The starting design is a 75-residue, three-helix minibinder against a bacterial D-ribose pyranase.

Target: MRRGAILVVVFAALCTGLSSGQDWKTKLSGDIRRFGHRNWIVVADSAYPLQTSPGIETIVVDADQLTVIGQVIDDLRDAKHVRAVVYTDSELSFVPEQDAKGVGAYREALAKLLSSQVAHQRLPHGQILEKLDQAGKSFKVLIIKTPLTIPYTSVFFQLDCGYWSNEAEARLRAAMGSSVK

Starting design: SPEVARLAREIDRIIEEASRLTGQRVFRAKYRTLKRILRAQGYSEQESLEILLEAFRMLLPLVRAMAAARAAHRQ

Structure prediction before any mutation:
């Protein structure tokens, strides 16, 4: 086979399915524009439970989990109307490599991705699920489930108003209380 | 060989970038499969990597243009 012909075939093979991989990025961008405080975005491993609360929407993507997390961070950085409090499972720090091959490399890469996040908390997985179930009763939650097969690797972005501080809220509440008879 | 190692590193770099820009995990598997096919067609390892590198270099500007168009729509 001529080298030019084989190159064309190889290039065509690389391009197959390329447009279908953009759907989740478009969905994410659209949801971030619609979301505000009390909404959540979650990037989850493949065994993450399919929850039934009416606000919870789960999509399944064929994308690397660290890549999806990075995209969420980038999109939220560009959004002026929201900011995130990030939760990760406290269990992750204790998962041994022998029980989940690749977990050490995952923890290192995740720490680098989250190093720019001002508000990051670790909580037991079950406590974070309770927060999501409660939020999902009344507000939208987007779960982006990836093929990752390492447990306790999910990253949870709780959205808050990007232009209103806790301090401003406290001052407002104090002012309202002082005017009540 | 040094040249094979160089070609492989360049391809790896493009795979990482294309995967990041598209959010797809398919490029590593496609690389492995296409390399196997090229070797079965009689191409040496070096020749196979040269063809693959050229194809990945053609892919990358397409993927970058798609990512830039998406970013512009978010403005």
């Amino acid at each position: 086979m001529r080298r030019g012909a084989i190159l064309v075939v190889v290039f065509a093979a690389l391009c197959t399915g390329l447009s279908s991989g953009q759907d989740w990025k478009t969905k994410l961008s659209g949801d971030i524009r619609r979301f505000g405080h009390r909404n959540w975005i979650v990037v989850a491993d493949s065994a993450y439970p399919l929850q039934t609360s009416p606000g919870i929407e789960t999509i399944v993507v064929d994308a690397d989990q660290l890549t999806v997390i990075g995209q969420v961070i980038d999109d939220l950085r560009d959004a002026k109307h929201v900011r995130a409090v990030v939760y990760t499972d406290s269990e992750l720090s204790f998962v041994p490599e022998q029980d989940a091959k690749g977990v050490g490399a995952y923890r290192e890469a995740l720490a680098k991705l989250l190093s720019s996040q001002v508000a990051h908390q670790r909580l037991p997985h079950g406590q974070i699920l309770e927060k999501l179930d409660q939020a999902g009763k009344s507000f939208k939650v987007l779960i982006i489930k990836t093929p990752l097969t390492i447990p306790y690797t999910s990253v949870f972005f709780q959205l808050d108003c990007g232009y209103w501080s806790n301090e401003a809220e406290a001052r407002l509440r104090a002012a309202m209380g002082s005017s009540v008879k | 060989s040094p040249e094979v190692a160089r070609l492989a590193r360049e391809i790896d770099r493009i795979i990482e970038e294309a995967s990041r820009l598209t959010g797809q995990r398919v490029f590593r598997a496609k690389y492995r499969t296409l390399k196997r096919i090229l070797r079965a067609q009689g191409y040496s390892e070096q020749e196979s990597l040269e063809i693959l590198l050229e194809a990945f270099r053609m892919l990358l500007p397409l993927v970058r243009a798609m990512a830039a168009a998406r970013a512009a729509h978010r403005q």

Binder helices 2 and 3 lie along a hydrophobic stretch of the target that includes Ile6, Leu7, Val10, Phe11, Leu14 and Leu18. Binder Glu50 and Arg74 form salt bridges at either end, with target Arg3 and Asp75. All structures are models, and every binding outcome is a prediction drawn from them rather than a measurement.

Each round alters the parent, the best design so far. Below, residues belong to the binder unless assigned to the target.

## Round 1

A55D/M66N alters two helix 3 residues: Ala55 rests against target Val10 and Phe11, and Met66 against target Leu18 and Gln22. Relative to the parent, the pair makes the predicted interaction much weaker. The variant cannot be placed reliably, perhaps because polar groups, one charged, are costly to bury here.

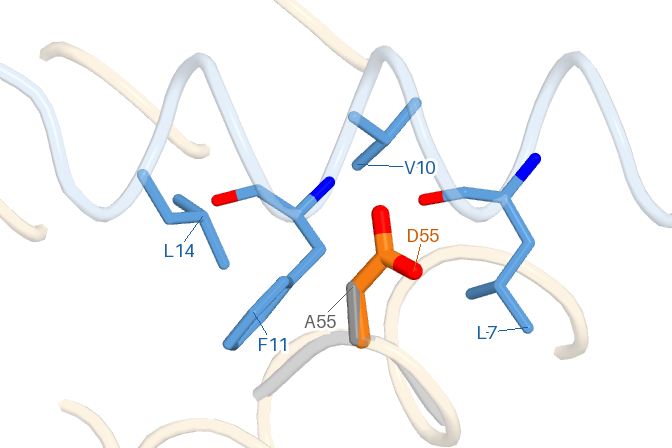
A55D, overlaid on the parent's pose near target Val10 and Phe11, with the old side chain gray, the new one orange and target residues blue. Throughout, dashed lines are the polar contacts of just the one model drawn; a bond that most other predictions lack is treated as absent in the text.

## Round 2

Y43V/I51E replaces loop residue Tyr43 and helix 3 residue Ile51, both touching target Ile6; Tyr43 also hydrogen-bonds to the target's Met1 backbone. As a result, predicted affinity is lost. The binding geometry is uncertain, but both changes plausibly reduce hydrophobic cover over target Ile6.

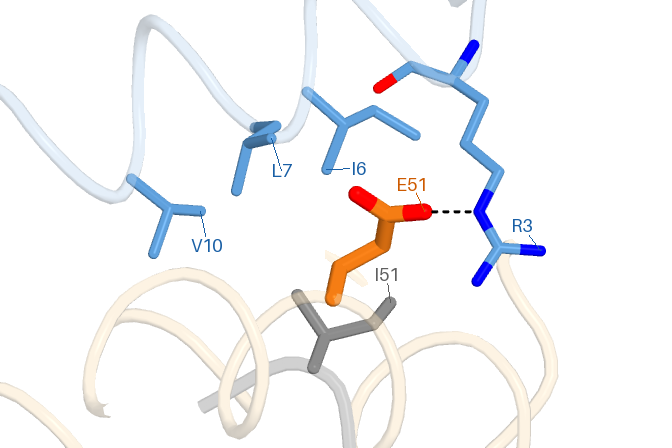
I51E near target Arg3, Ile6, Leu7 and Val10.

## Round 3

T22S/R25S changes Thr22 in helix 1, which grazes the target around Gln22, and loop residue Arg25, which lies against target Asp64 and Pro147. The binder's modelled hold is essentially unchanged, and the parent stays. Both serines make only faint contact, suggesting that neither original side chain contributes much here.

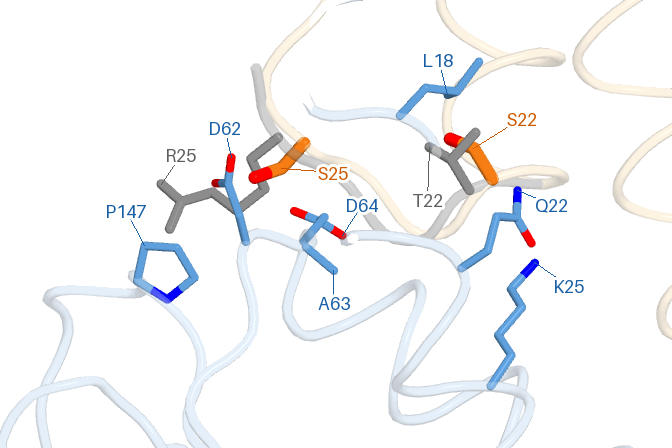
T22S/R25S near target Gln22, Lys25, Asp64 and Pro147.

## Round 4

L38F/L59P replaces Leu38 in helix 2, which contacts target Ile6 and Val10, and Leu59 in helix 3, which brushes target Phe11, Leu14, Cys15 and Leu18. Set against the parent, predicted binding is far inferior. No dependable pose emerges; proline may disrupt helix 3, and phenylalanine may fit poorly.

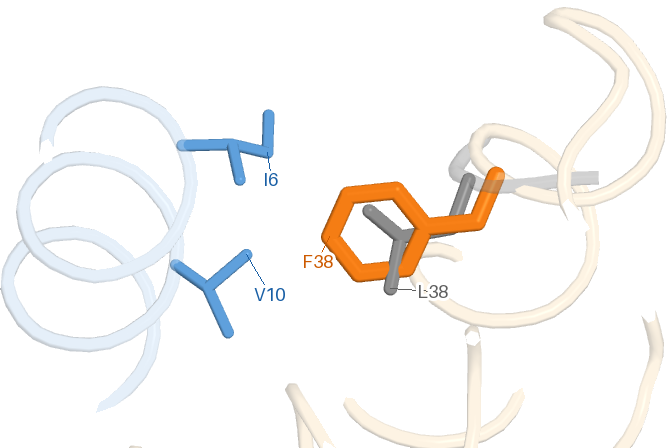
L38F, overlaid on the parent's pose near target Ile6 and Val10.

## Round 5

S19P/L59Q changes Ser19 in helix 1, which has no lasting target contact, and the lightly engaged Leu59. The prediction flags a large affinity loss. The binder's placement is unresolved. Proline could distort helix 1, while glutamine brings a polar amide to a nonpolar surface.

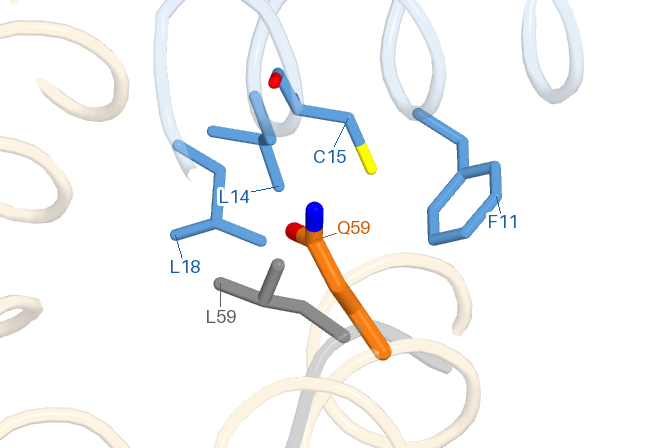
L59Q, overlaid on the parent's pose near target Phe11, Leu14, Cys15 and Leu18.

## Round 6

T22I/A55P alters the peripheral Thr22 and Ala55, which faces target Val10 and Phe11. The pair weakens the predicted interaction relative to the parent. No trustworthy arrangement is found, possibly because proline breaks the backbone hydrogen bonding of helix 3.

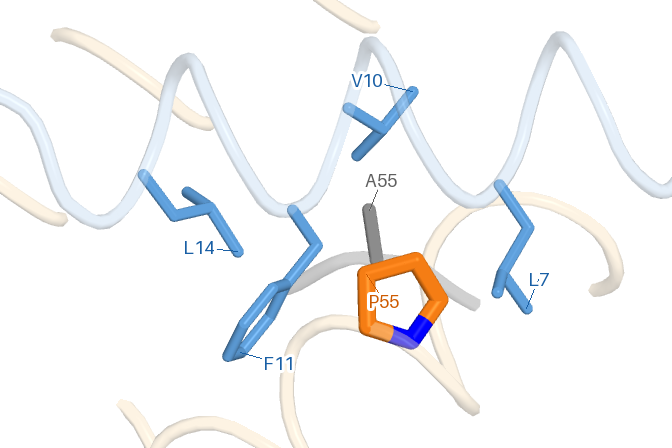
A55P near target Leu7, Val10, Phe11 and Leu14.

## Round 7

G23A/A55E changes Ala55 again, along with loop residue Gly23, which skims target Asp62, Ala63, Asp64 and Thr67. Computed affinity drops as a result, and the pose is uncertain. Glutamate likely puts charge and bulk against hydrophobic side chains, though the loop may also need glycine's flexibility.

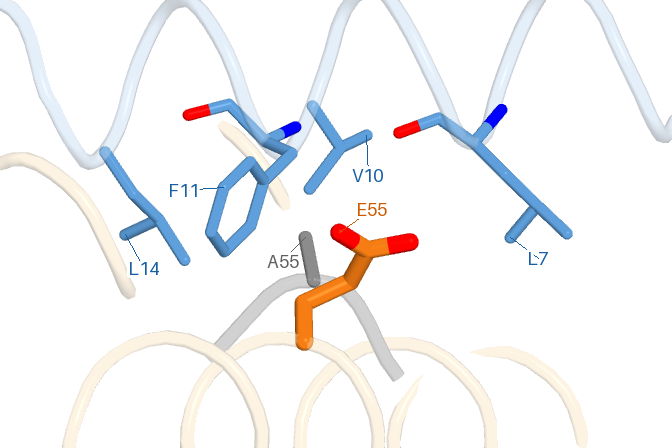
A55E near target Leu7, Val10, Phe11 and Leu14.

## Round 8

R25F/K30M replaces Arg25, beside target Asp64, and Lys30 in helix 2, which hydrogen-bonds to the backbone of target Ala13, Leu14 and Thr16. The predicted hold loosens sharply, leaving no reliable pose. Since position 25 tolerates serine, suspicion falls on methionine, which cannot donate lysine's hydrogen bonds, although phenylalanine may also interfere.

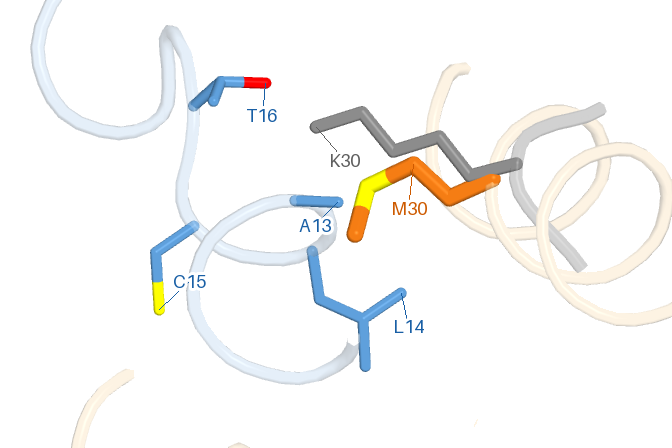
K30M, overlaid on the parent's pose near target Ala13, Leu14 and Thr16.

## Round 9

S19F/R36A changes residues in helices 1 and 2 that make no sustained target contact. Compared with the parent, the variant's predicted binding is superior, and it becomes the new parent. Neither new residue engages the target steadily. Elsewhere, Val26 and Phe27 now meet target Gly17, Val26 also reaches target Ser20, and Lys30 loses some backbone hydrogen bonds. The benefit may be indirect; the contacts do not clearly explain it.

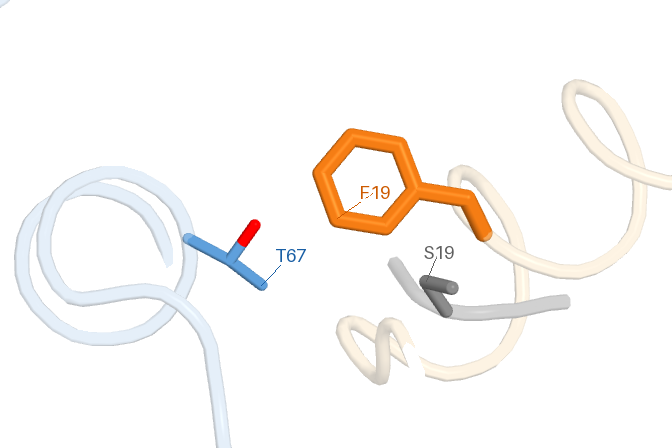
S19F with target Thr67.

## Round 10

L38E/L59Y replaces Leu38, against target Ile6 and Val10, and Leu59, now settled against target Leu14, Cys15 and Leu18. A large affinity loss is forecast, with no credible placement. Glutamate probably suits its nonpolar surroundings poorly, and tyrosine may be too bulky.

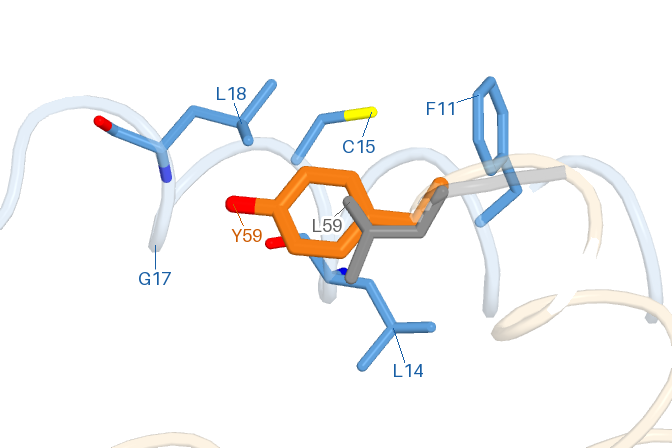
L59Y, overlaid on the parent's pose near target Phe11, Leu14, Cys15 and Leu18.

## Round 11

A55V/M58W enlarges Ala55, on target Val10 and Phe11, and Met58, on target Leu7 and Phe11. The predicted interaction is weaker than the parent's. Val55 additionally reaches target Leu7 and Leu14, and Trp58 keeps methionine's partners. However, Leu38 leaves target Val10, Tyr43 loses its hydrogen bond, and Glu50 loses its salt bridge to target Arg3. The added bulk may pry this end of the interface apart.

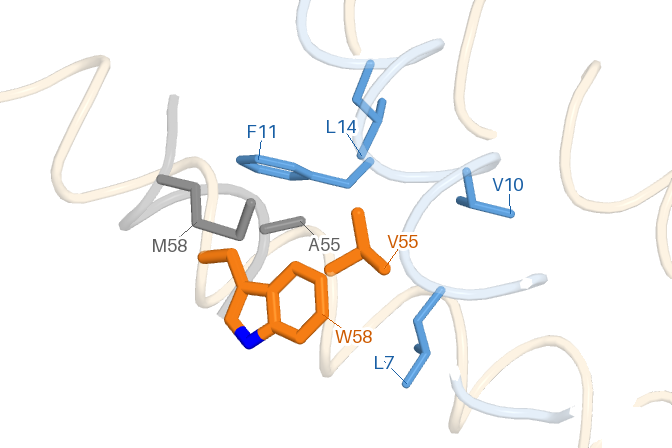
A55V/M58W near target Leu7, Val10, Phe11 and Leu14.

## Round 12

E54G/M58V shortens two helix 3 residues that cover target Leu7; Glu54 also forms a salt bridge with target Arg3 in this parent. Predicted affinity falls as a result. Gly54 scarcely reaches target Leu7, and Val58 retains only target Phe11. Reduced cover, the missing salt bridge and glycine's low helix propensity could all contribute.

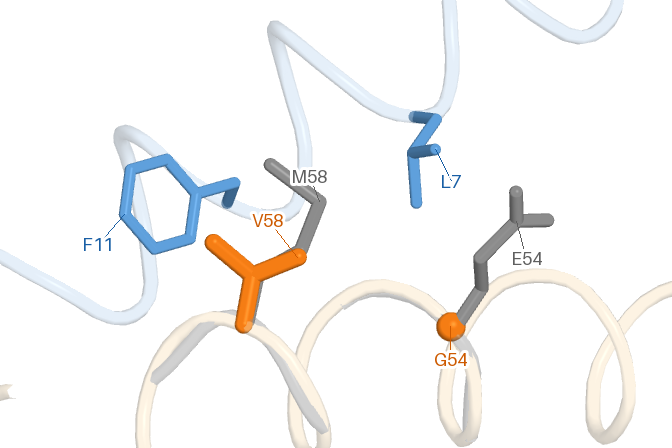
E54G/M58V near target Leu7 and Phe11, with the parent overlaid on the new pose.

## Round 13

I51Q/R74D changes Ile51, against target Arg3, Ile6 and Val10, and Arg74 in helix 3, now only grazing target Gln71 and Asp74. The modelled hold loosens greatly, and the pose is unresolved. Glutamine likely matches the hydrophobic patch poorly, while aspartate may be repelled by the target's nearby acidic residues.

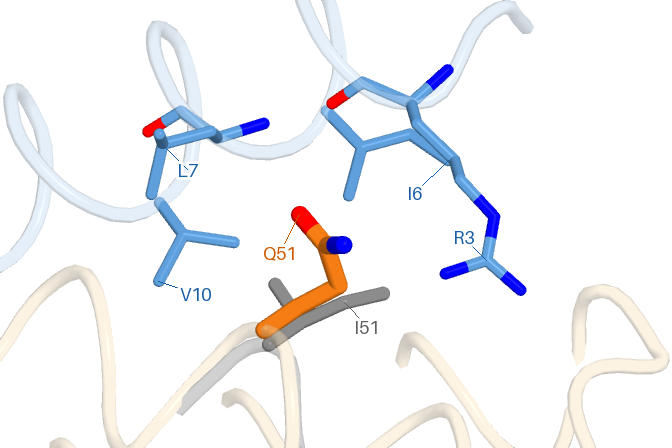
I51Q near target Arg3, Ile6, Leu7 and Val10.

## Round 14

V26T/I51M alters Val26 in helix 2, touching target Gly17 and Ser20, and Ile51 again. Against the parent, predicted binding is far inferior. With no reliable pose, these conservative changes are hard to interpret; position 51 may need isoleucine's branched shape as well as its hydrophobicity.

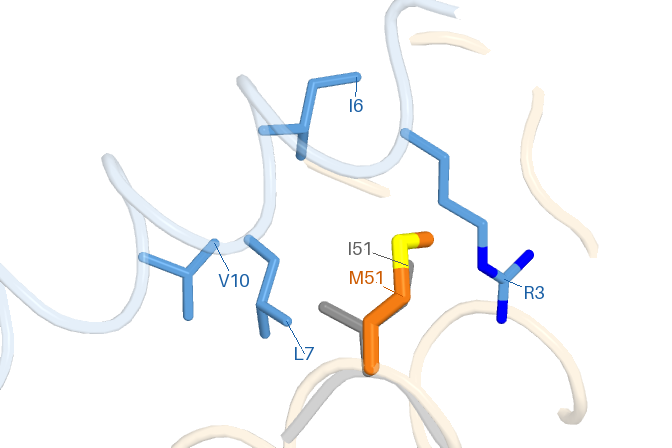
I51M near target Arg3, Ile6, Leu7 and Val10.

## Round 15

P61A/R70H changes two helix 3 residues: Pro61 has no persistent target contact, and Arg70 sits near the like-charged target Lys25. The prediction flags a large affinity gain, and this variant becomes the parent. His70 rests against target Lys25 and hydrogen-bonds to target Gln71 and Asp75, while Ala61 stays clear. Phe19 now meets target Asp64, Leu21 and Thr22 gain backbone hydrogen bonds, and Val26 and Phe27 lose their contacts. Relieved repulsion and a more regular helix are both plausible causes.

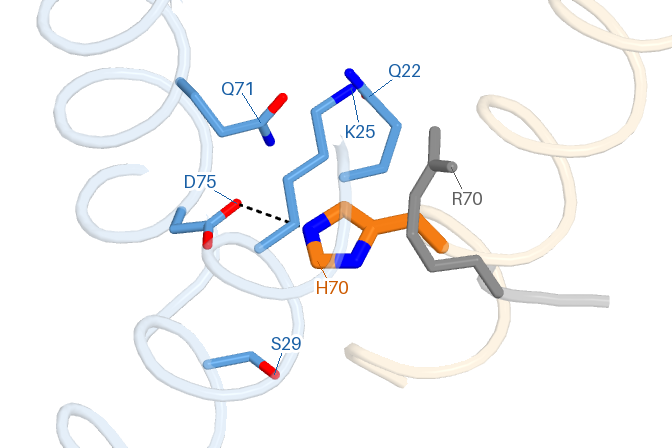
R70H near target Lys25, Gln71 and Asp75.

## Round 16

Q24L/V26Q replaces loop residue Gln24, which touches target Gly21 and hydrogen-bonds to target Gln22, and the now disengaged Val26. The pair strengthens the predicted interaction and is carried forward. Leu24 lies against target Leu18 and Gly21, and Gln26 hydrogen-bonds to the target's Thr16 backbone. Either the extended hydrophobic cover or the new polar anchor could be responsible.

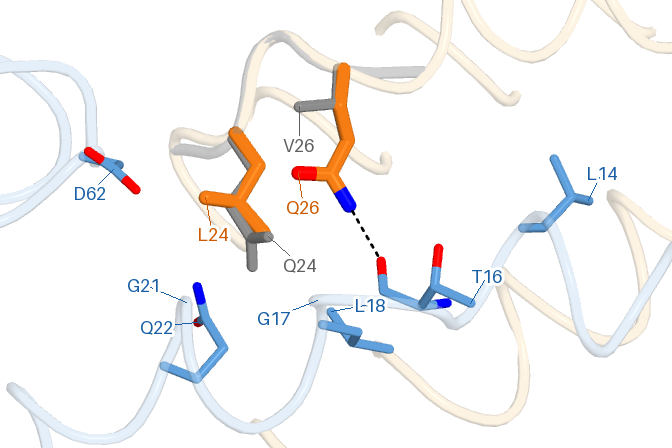
Q24L/V26Q near target Thr16, Leu18, Gly21 and Gln22.

## Round 17

Q26I/H70R replaces Gln26, bonded to target Thr16, and His70, bonded to target Gln71 and Asp75. As a result, much predicted affinity is lost. Ile26 only skims target Thr16, Arg70 keeps just its contact with target Lys25, and Lys30 loses hydrogen bonds to target Leu14 and Thr16. This suggests that the polar anchors matter, without separating their contributions.

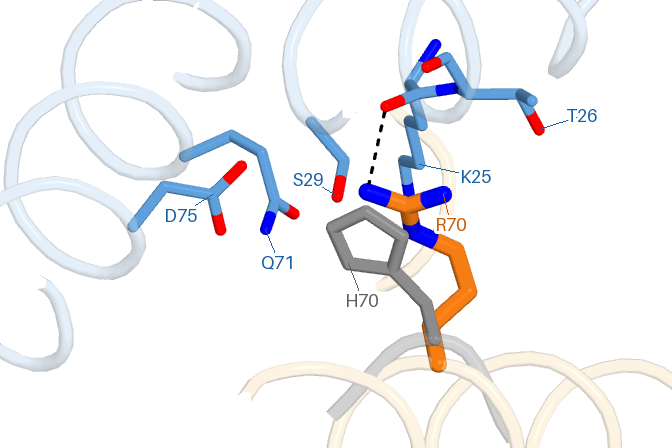
H70R near target Lys25, Gln71 and Asp75.

## Final design and target preferences

The best design is the round 16 variant, carrying S19F/Q24L/V26Q/R36A/P61A/R70H. It is predicted to bind far better than the starting design, with a confidently modelled interface.

Final design: SPEVARLAREIDRIIEEAFRLTGLRQFRAKYRTLKAILRAQGYSEQESLEILLEAFRMLLALVRAMAAAHAAHRQ

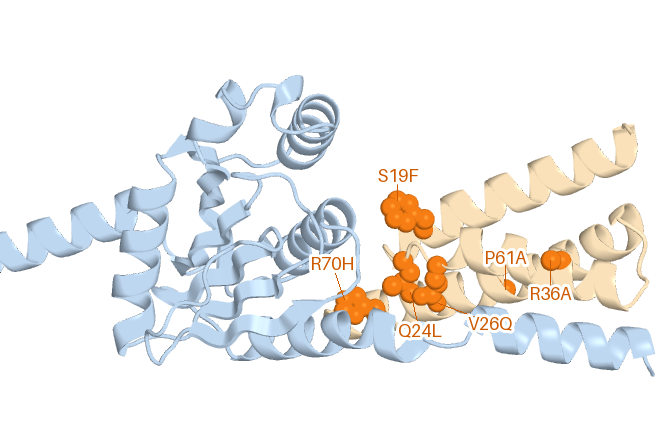
The final complex, with the target pale blue, the binder pale orange and side chains that differ from the start as orange spheres.

The predictions favor close-fitting hydrophobic cover of the target from Ile6 to Leu18. Leu34, Leu38, Ile51, Phe56, Met58, Leu59, Leu62, Val63 and Met66 supply it, with a small alanine at position 55 and Leu24 extending the edge.

Around this core, they favor hydrogen-bond donors at positions 26 and 30, glutamine and lysine, facing the target backbone near Thr16. Histidine suits position 70, beside target Lys25, Gln71 and Asp75. Complementary charges complete the interface: Glu50 pairs with target Arg3, Arg74 with target Asp75 and Asp78, and the apparently less essential Arg25 with target Asp64.

The models argue against polar or charged groups at positions 38, 51, 55 and 59, added bulk in the core, shortened side chains over target Leu7, new prolines within helices, and arginine beside target Lys25. Because every round changes two residues, these preferences remain inferences about individual positions.